Q: What chemical problem does this site pose for an antibody?

A: It mixes greasy patches with charge. On the nucleoid-associated protein BN3662_00519 from Eubacteriales, possibly shown here as a single domain, the site has strands bearing small and hydrophobic residues beside aspartate-rich loops. A binder must cover the former while accommodating the latter. All structures and binding effects here are predictions, with no assay behind them.

Q: The target sequence is: MNIAQLMKQANQMQKKLNKVQNAFNEKVFDFVSDDGNIQGQMKGNMEIVKLAIDEALLTAENKTKLEDLLVETLNQKRGEIAKQKEEEIGSIAGNVSMPNLF

The starting antibody Fv, numbered sequentially along each chain, is: VH: QVQLVESGGGLVKPGGSLRLSCAASGFTFSHTWMNWVRQAPGKGLEWVGRIKDKKNSYTTDHAAPVKGRFAISRDDSENTLYLQMNSLKTEDTAVYYCTTAKKNLFNDGIIWPGVWGQGTMVTVSS VL: DIQMTQSPSSLSASVGDRVTITCRAGQSIDINLNWYQQKPGKAPKLLIYAADRLKSGVPSRFSGSGSGTDFTLTISSLQREDFATYYCQQAYSLYSFGGGTKVEIK

A model of the two together, with the target as the first chain:
């Protein structure tokens, strides 16, 4: 109703959004290549925290396959995390009502 | 583009035999454990058996209903998994799927297969 | 063989509903439980492995929980594409599947 009350609500909403964003950035997500030979963990902020490669890929013959699987697996997971972040955080921001000042 | 394609299904009389094949591509077949899973029409999924890789001496395990009648084998040079089915019964009527299995590289768990074939139908009737 | 008891065997739900499916193992399987979705005429699709870990590409409305003997699959807000049959499967000692839960449109 008044401007001071509206600004207080806006500040509280911004604090809630920051909390949700920070919590999401610390979430850990598993990734696995289609053949299971590349496995790892990526955080919501896109940091790769673990990576493992099956010995089956560690040959000269598999160099190109390994490189291709890494690019595909990492980029797919980055895209999925980015989409999930937008859905979870965007949903919260869209559900927060602001008093109509005008 | 990981792919599994089953073949060899068909109609067979009780007591008969049939050999199923599963052609694999797009992954390192020789380092992957393989499973057979079946589904009778209108029924649930039933595990049939597993074959391990060369590192694990190609050991096999079978579900009790098929033990002694079914044999699982593989040819790593042809990227092909096989299921030999003998002494077939009407209860063996099902769609048969092949699937992959892979170990979790960070712990002792197993990642159950994310890759399934489309299945091949086996009908056992007189 | 570890018996897997899944319930309910079927349920009817509307788009937007929260759906919960349970699975009980006849002995402790720790976290070695997977969840699959299957649509008619199609091969099963892995949703969740190790009880609560979402397979890459699976929507975040799917979640799993539990350890030991009691496990739950939850769909937080059912979508049209989620009408299917769901199976649990233990990977602790060989493999066995639950009986399935058919989720139908109301």
């Amino acid at each position: 109703m008044n401007i001071a009350q509206l600004m207080k609500q806006a500040n509280q909403m911004q604090k809630k959004l920051n909390k949700v964003q920070n919590a999401f950035n610390e979430k850990v997500f598993d990734f696995v290549s289609d053949d299971g030979n590349i496995q790892g963990q990526m955080k919501g902020n896109m940091e790769i925290v673990k990576l493992a490669i099956d010995e089956a890929l560690l040959t000269a013959e598999n160099k190109t396959k390994l490189e291709d699987l890494l690019v595909e697996t990492l980029n797919q997971k980055r895209g999925e995390i980015a989409k999930q972040k937008e859905e979870e955080i965007g949903s919260i921001a869209g559900n927060v009502s602001m008093p109509n000042l005008f | 583009q990981v792919q599994l394609v089953e073949s060899g299904g068909g109609l067979v009389k009780p007591g008969g035999s049939l050999r199923l094949s599963c052609a694999a591509s797009g992954f390192t077949f020789s380092h992957t454990w393989m499973n057979w899973v079946r589904q009778a029409p209108g029924k649930g999924l039933e595990w049939v058996g597993r074959i391990k890789d060369k590192k694990n001496s190609y050991t096999t395990d079978h579900a009790a209903p098929v033990k002694g009648r079914f044999a699982i084998s593989r040819d790593d040079s042809e990227n092909t998994l096989y299921l030999q089915m003998n002494s077939l019964k009407t209860e063996d009527t099902a769609v048969y799927y092949c699937t992959t299995a892979k170990k979790n590289l960070f712990n002792d768990g197993i990642i159950w297969p994310g890759v399934w074939g489309q299945g091949t139908m086996v009908t056992v009737s007189s | 063989d570890i018996q897997m008891t899944q319930s309910p065997s079927s349920l009817s739900a509307s788009v937007g509903d929260r759906v919960t499916i349970t699975c009980r193992a006849g002995q402790s399987i720790d976290i070695n439980l997977n969840w699959y979705q299957q649509k008619p005429g199609k091969a099963p699709k892995l949703l969740i492995y190790a009880a609560d870990r979402l397979k890459s590409g699976v929507p975040s409305r799917f979640s799993g929980s539990g350890s030991g003997t009691d496990f739950t699959l939850t769909i937080s807000s059912l979508q049209r594409e989620d009408f299917a049959t769901y199976y649990c499967q233990q990977a602790y000692s060989l493999y066995s599947f639950g009986g399935g839960t058919k989720v139908e449109i109301k």

Each trial is compared with the parent, the best design so far. Rank heavy Ile111 to Trp plus heavy Val115 to Lys against it: which binds more strongly?

A: Neither; they are predicted to be about equivalent, so the parent stays. Both positions are in CDR-H3, where Ile111 rests against target Val32 and Gln39, and Val115 grazes target Asp34. The variant's pose is too uncertain to interpret.

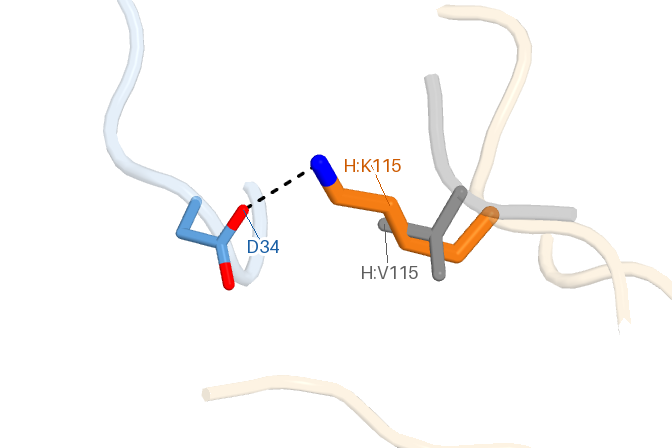
Heavy Val115 to Lys near target Asp34, with the old side chain gray, the new one orange and target residues blue. In every panel, a dashed line is a polar contact in that particular model; only those that persist from model to model count as bonds in the text.

Q: Sort heavy Thr28 to Ile into one of three bins: stronger, weaker or no change.

A: No change in predicted binding. In CDR-H1, threonine brushes target Asp35, Asn37, Ala56, Leu57 and Lys65. Isoleucine settles against Ala56 and Leu57, a sensible hydrophobic match, but not enough to replace the parent.

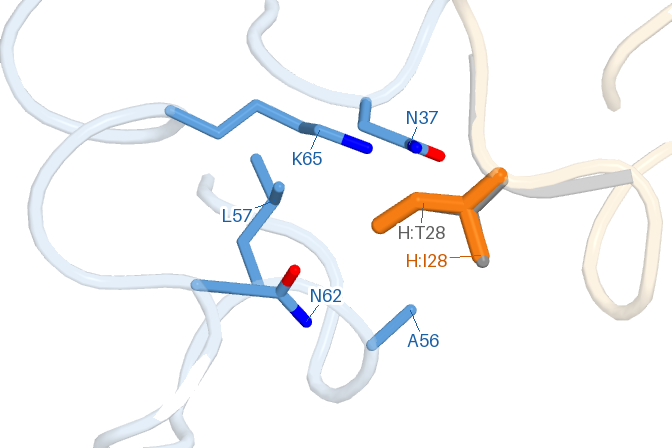
Heavy Thr28 to Ile with target Ala56, Leu57 and their neighbours.

Q: Would I regret ordering heavy Phe106 to Glu with light Tyr49 to Leu?

A: Probably; predicted binding gets worse. Phe106, in CDR-H3, lies across target Gln39, Gly40, Lys50, Leu51 and Ala52, while framework Tyr49 skims target Asp30. A carboxylate plausibly suits the ring's patch poorly, but the new pose is unreliable and either change could be responsible.

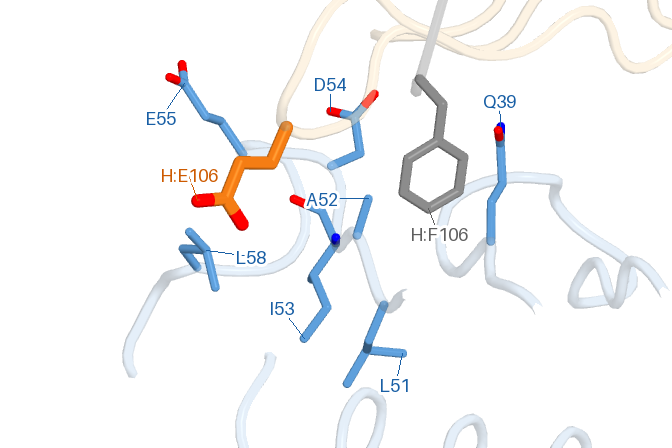
Heavy Phe106 to Glu, overlaid on the parent's pose, near target Gln39, Leu51 and Ala52.

Q: After heavy Lys102 to Ser and heavy Phe106 to Gln, does the antibody bind more or less avidly?

A: Less avidly, by prediction. Lys102, in CDR-H3, touches target Gly36, hydrogen-bonds to Asn37 and forms a salt bridge with Asp54. Serine lacks its reach and charge, and glutamine lacks the ring of Phe106. No dependable pose emerges, and the two effects cannot be separated.

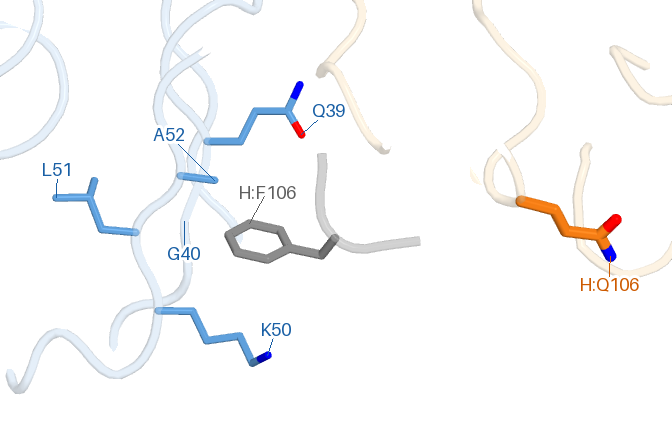
Heavy Phe106 to Gln, overlaid on the parent's pose, with target Gln39, Gly40 and Lys50 through Ala52.

Q: Do heavy Asn104 to Ile and light Tyr49 to Asn push affinity up or down?

A: Down, in the prediction. Asn104, in CDR-H3, only grazes target Gln39, as Tyr49 does target Asp30. Such faint contacts don't explain the loss, and the variant cannot be placed with confidence.

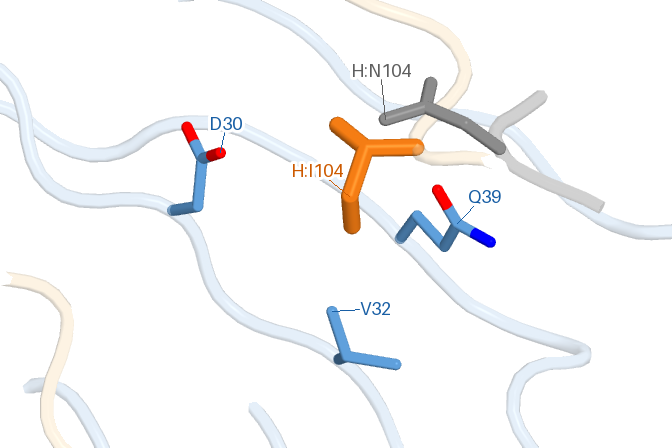
Heavy Asn104 to Ile near target Asp30, Val32 and Gln39.

Q: Is binding preserved, improved or reduced following heavy Leu105 to Ile and heavy Phe106 to Ser?

A: Predicted binding is reduced. Leu105, in CDR-H3, makes a backbone hydrogen bond to target Gln39 and nestles against Gln39, Ala52 and Asp54. Moving its branch point while removing the neighbouring ring probably spoils the fit, though the new pose is uncertain.

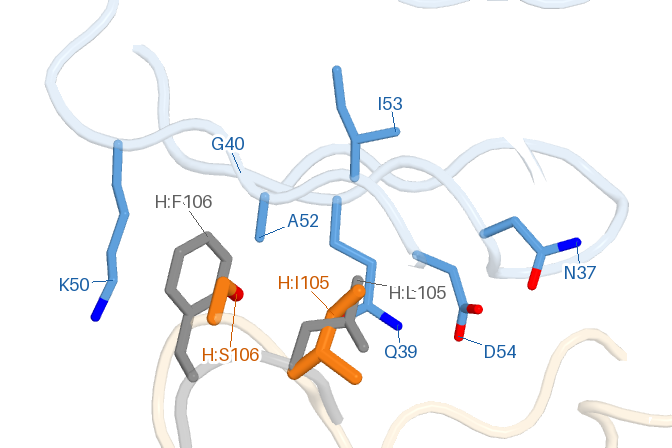
Heavy Leu105 to Ile and Phe106 to Ser with target Gln39, Gly40, Ala52 and Asp54.

Q: How does heavy Thr28 to Ile plus heavy Val115 to Lys rank against the parent?

A: The variant is predicted to be stronger and becomes the parent. Ile28 again meets target Ala56 and Leu57. Lys115 trades valine's faint touch on target Asp34 for no lasting contact, and light Ser56 loses its hydrogen bond to target Glu80. Positive charge near the acidic loop may help, but Ile28 alone was neutral and Lys115 is untested alone, so the gain belongs to the pair.

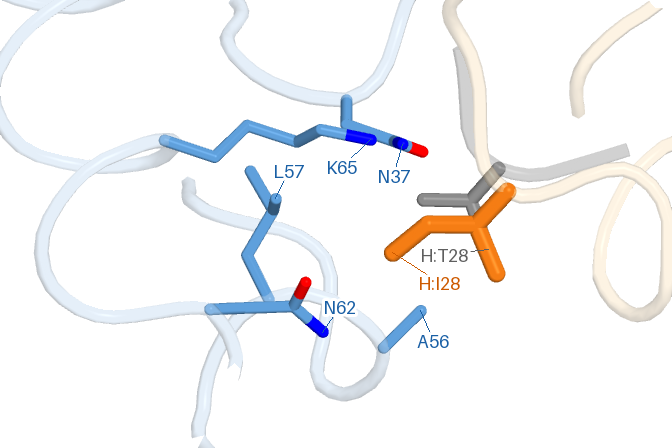
Heavy Thr28 to Ile beside target Ala56 and Leu57.

Q: Which bin takes heavy Gly26 to Ala with heavy Asn104 to Ser?

A: No predicted change, so neither is kept. Position 26, in CDR-H1, brushes target Lys65 before and after, and position 104 likewise brushes target Gln39. Both seem peripheral enough to tolerate these modest swaps.

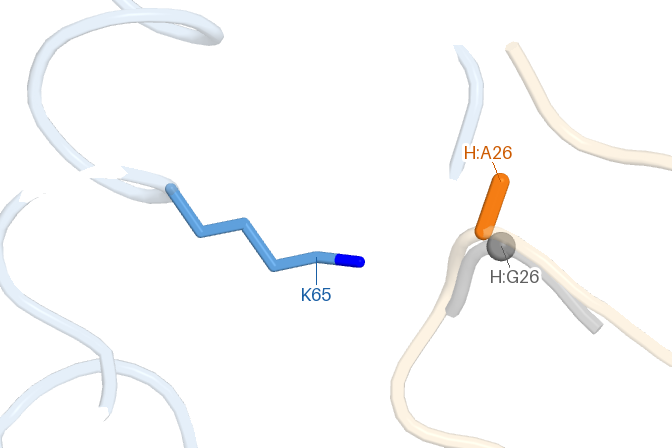
Heavy Gly26 to Ala near target Lys65.

Q: Is heavy Lys102 to Ile something I'd regret ordering?

A: No, it improves predicted binding and is carried forward. Isoleucine keeps the contact with target Gly36 but gives up the hydrogen bond to Asn37 and the salt bridge with Asp54, so contacts alone don't explain the gain. Perhaps lysine's bonds hardly repay the cost of stripping away its water, or a branched residue steadies the loop.

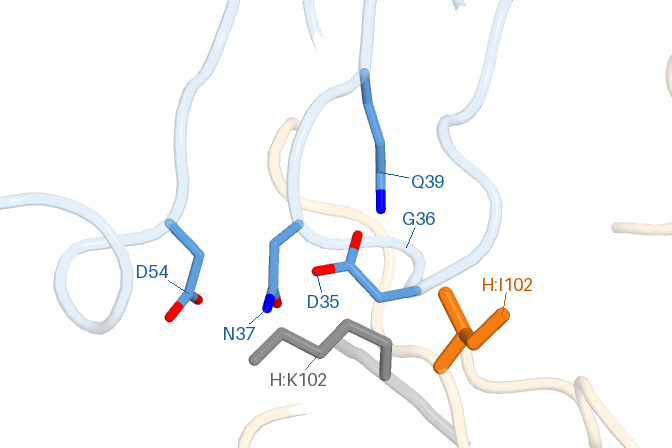
Heavy Lys102 to Ile with target Gly36, Asn37 and Asp54.

Q: With heavy Gly109 to Asp and light Tyr49 to Lys, is binding more or less avid?

A: Apparently neither; modelled binding is about the same, and the parent stays. Position 109, in CDR-H3, has no persistent target contact either way. Tyr49 hydrogen-bonds to target Asp30 in this parent, whereas lysine only skims Asp30 and Val32.

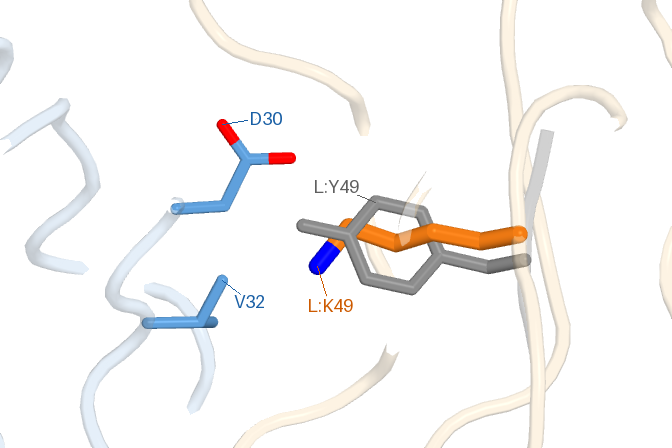
Light Tyr49 to Lys near target Asp30 and Val32.

Q: In your opinion, does heavy Ile28 to Arg push affinity up or down?

A: Predicted affinity goes down. Arginine still touches target Ala56 and hydrogen-bonds to its backbone, but loses Leu57. Elsewhere, heavy Ile102 gains contact with target Asp35, while heavy Val2 loses its packing and backbone hydrogen bond with target Asp34. A compact side chain seems to suit this spot better than a long, charged one.

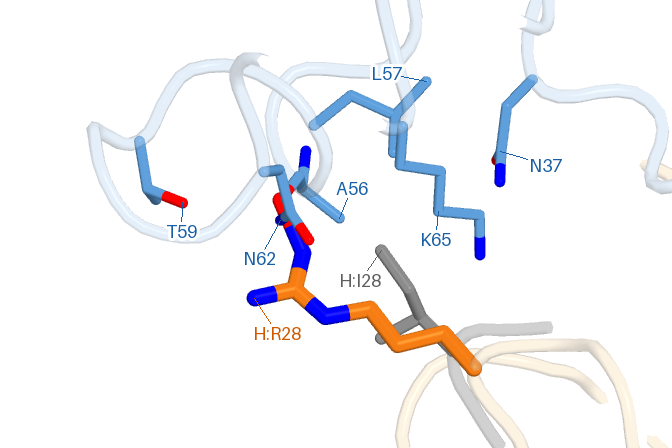
Heavy Ile28 to Arg with target Ala56, Leu57 and nearby residues.

Q: Do heavy Leu105 to Ile and heavy Phe106 to Tyr preserve, improve or reduce binding?

A: They greatly reduce predicted binding. Ile105 keeps the backbone bond to target Gln39 but loses leucine's contact with target Ile53. Tyr106 loses target Leu51, reaches Gln41 and hydrogen-bonds to the Gly40 backbone, while light Ser56 regains its bond to target Glu80. The added bonds don't compensate, which suggests that exact shape matters here, though neither change is isolated.

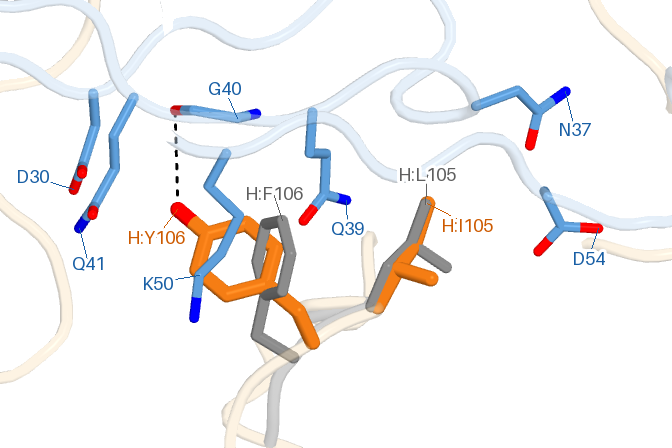
Heavy Leu105 to Ile and Phe106 to Tyr with target Gln39, Gly40, Gln41 and Lys50.

Q: Which binds more strongly, the parent or a variant with heavy Pro113 to Leu and light Ala91 to Ser?

A: The variant, by prediction, and it becomes the parent. These positions, in CDR-H3 and CDR-L3 respectively, make no stable target contact before or after. The pair may act indirectly, perhaps by letting the loops settle differently.

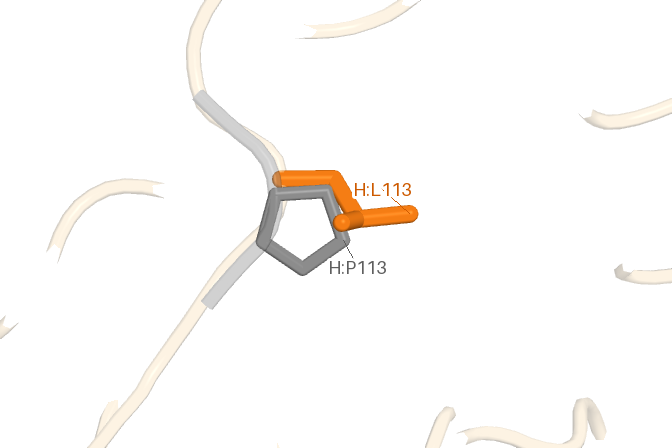
Heavy Pro113 to Leu, with no target residue close enough to draw.

Q: Sort light Tyr49 to Lys on its own: stronger, weaker or no change?

A: No change is predicted, so tyrosine stays. Its hydrogen bond and packing with target Asp30 give way to a salt bridge, and light Arg53 gains packing there. One polar partner apparently substitutes for another.

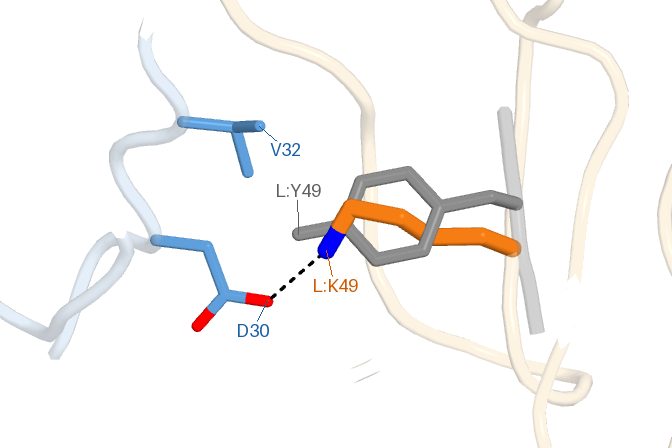
Light Tyr49 to Lys with target Asp30 and Val32.

Q: Would I regret light Ile29 to Val together with light Tyr49 to Lys?

A: Not really; predicted binding is about unchanged, and the parent stands. Position 29, in CDR-L1, has no sustained target contact with either residue. Lys49 again replaces tyrosine's contacts with a salt bridge to target Asp30.

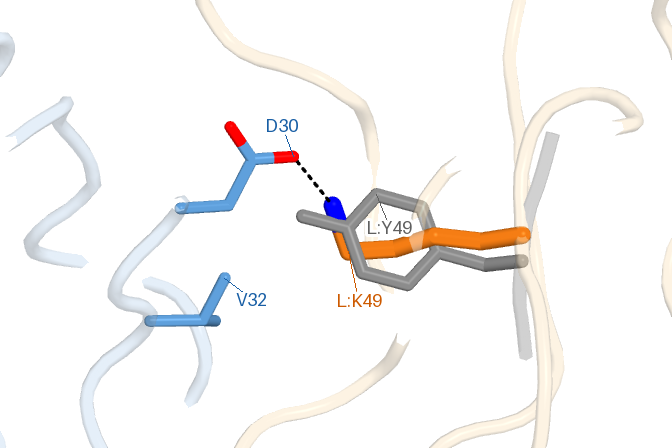
Light Tyr49 to Lys beside target Asp30 and Val32.

Q: Which design is best overall?

A: The one carrying heavy Thr28 to Ile, Lys102 to Ile, Pro113 to Leu and Val115 to Lys, plus light Ala91 to Ser. It is predicted to bind far better than the start, with a confidently modelled interface.

Its sequence is: VH: QVQLVESGGGLVKPGGSLRLSCAASGFIFSHTWMNWVRQAPGKGLEWVGRIKDKKNSYTTDHAAPVKGRFAISRDDSENTLYLQMNSLKTEDTAVYYCTTAIKNLFNDGIIWLGKWGQGTMVTVSS VL: DIQMTQSPSSLSASVGDRVTITCRAGQSIDINLNWYQQKPGKAPKLLIYAADRLKSGVPSRFSGSGSGTDFTLTISSLQREDFATYYCQQSYSLYSFGGGTKVEIK

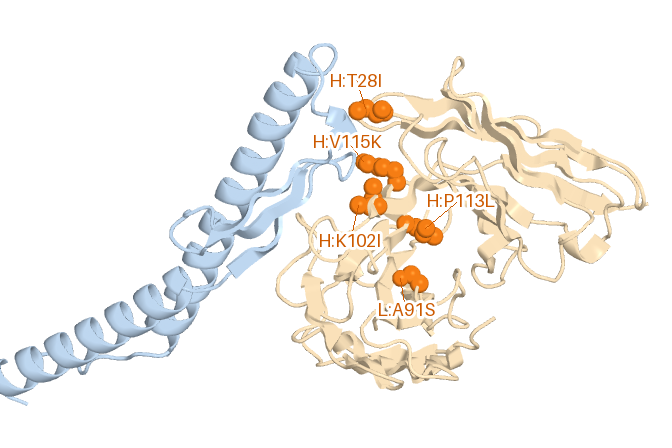
The whole final complex, with the target pale blue, the binder pale orange and side chains that differ from the start as orange spheres.

Q: What does this target want from a binder?

A: The predictions favor a hydrophobic CDR-H3 centre. Heavy Leu105 and Phe106 cover target Gln39, Gly40 and Lys50 through Asp54, while the backbones of heavy Lys103 and Leu105 hydrogen-bond to Gln39. Nonpolar side chains surround this centre: heavy Ile102 on target Gly36, heavy Ile28 on target Ala56 and Leu57, heavy Trp112 on target Val32, and heavy Val2 on target Asp34 and Asp35.

Polar partners serve the acidic edges. In the final model, heavy Lys115 forms a salt bridge with target Asp34, light Arg53 and Tyr49 engage target Asp30, and the light Gly57 backbone bonds to target Glu80. Lysine does about as well as tyrosine at light 49. Heavy Leu113 and light Ser91 are worth keeping together despite having no steady target contact.

The predictions argue against arginine at heavy 28, restoring lysine at heavy 102, and disturbing Leu105 and Phe106, since every variant altering that pair fares worse, albeit always with two changes at once. An extra hydrogen bond or salt bridge is not, by itself, a reason to expect stronger binding.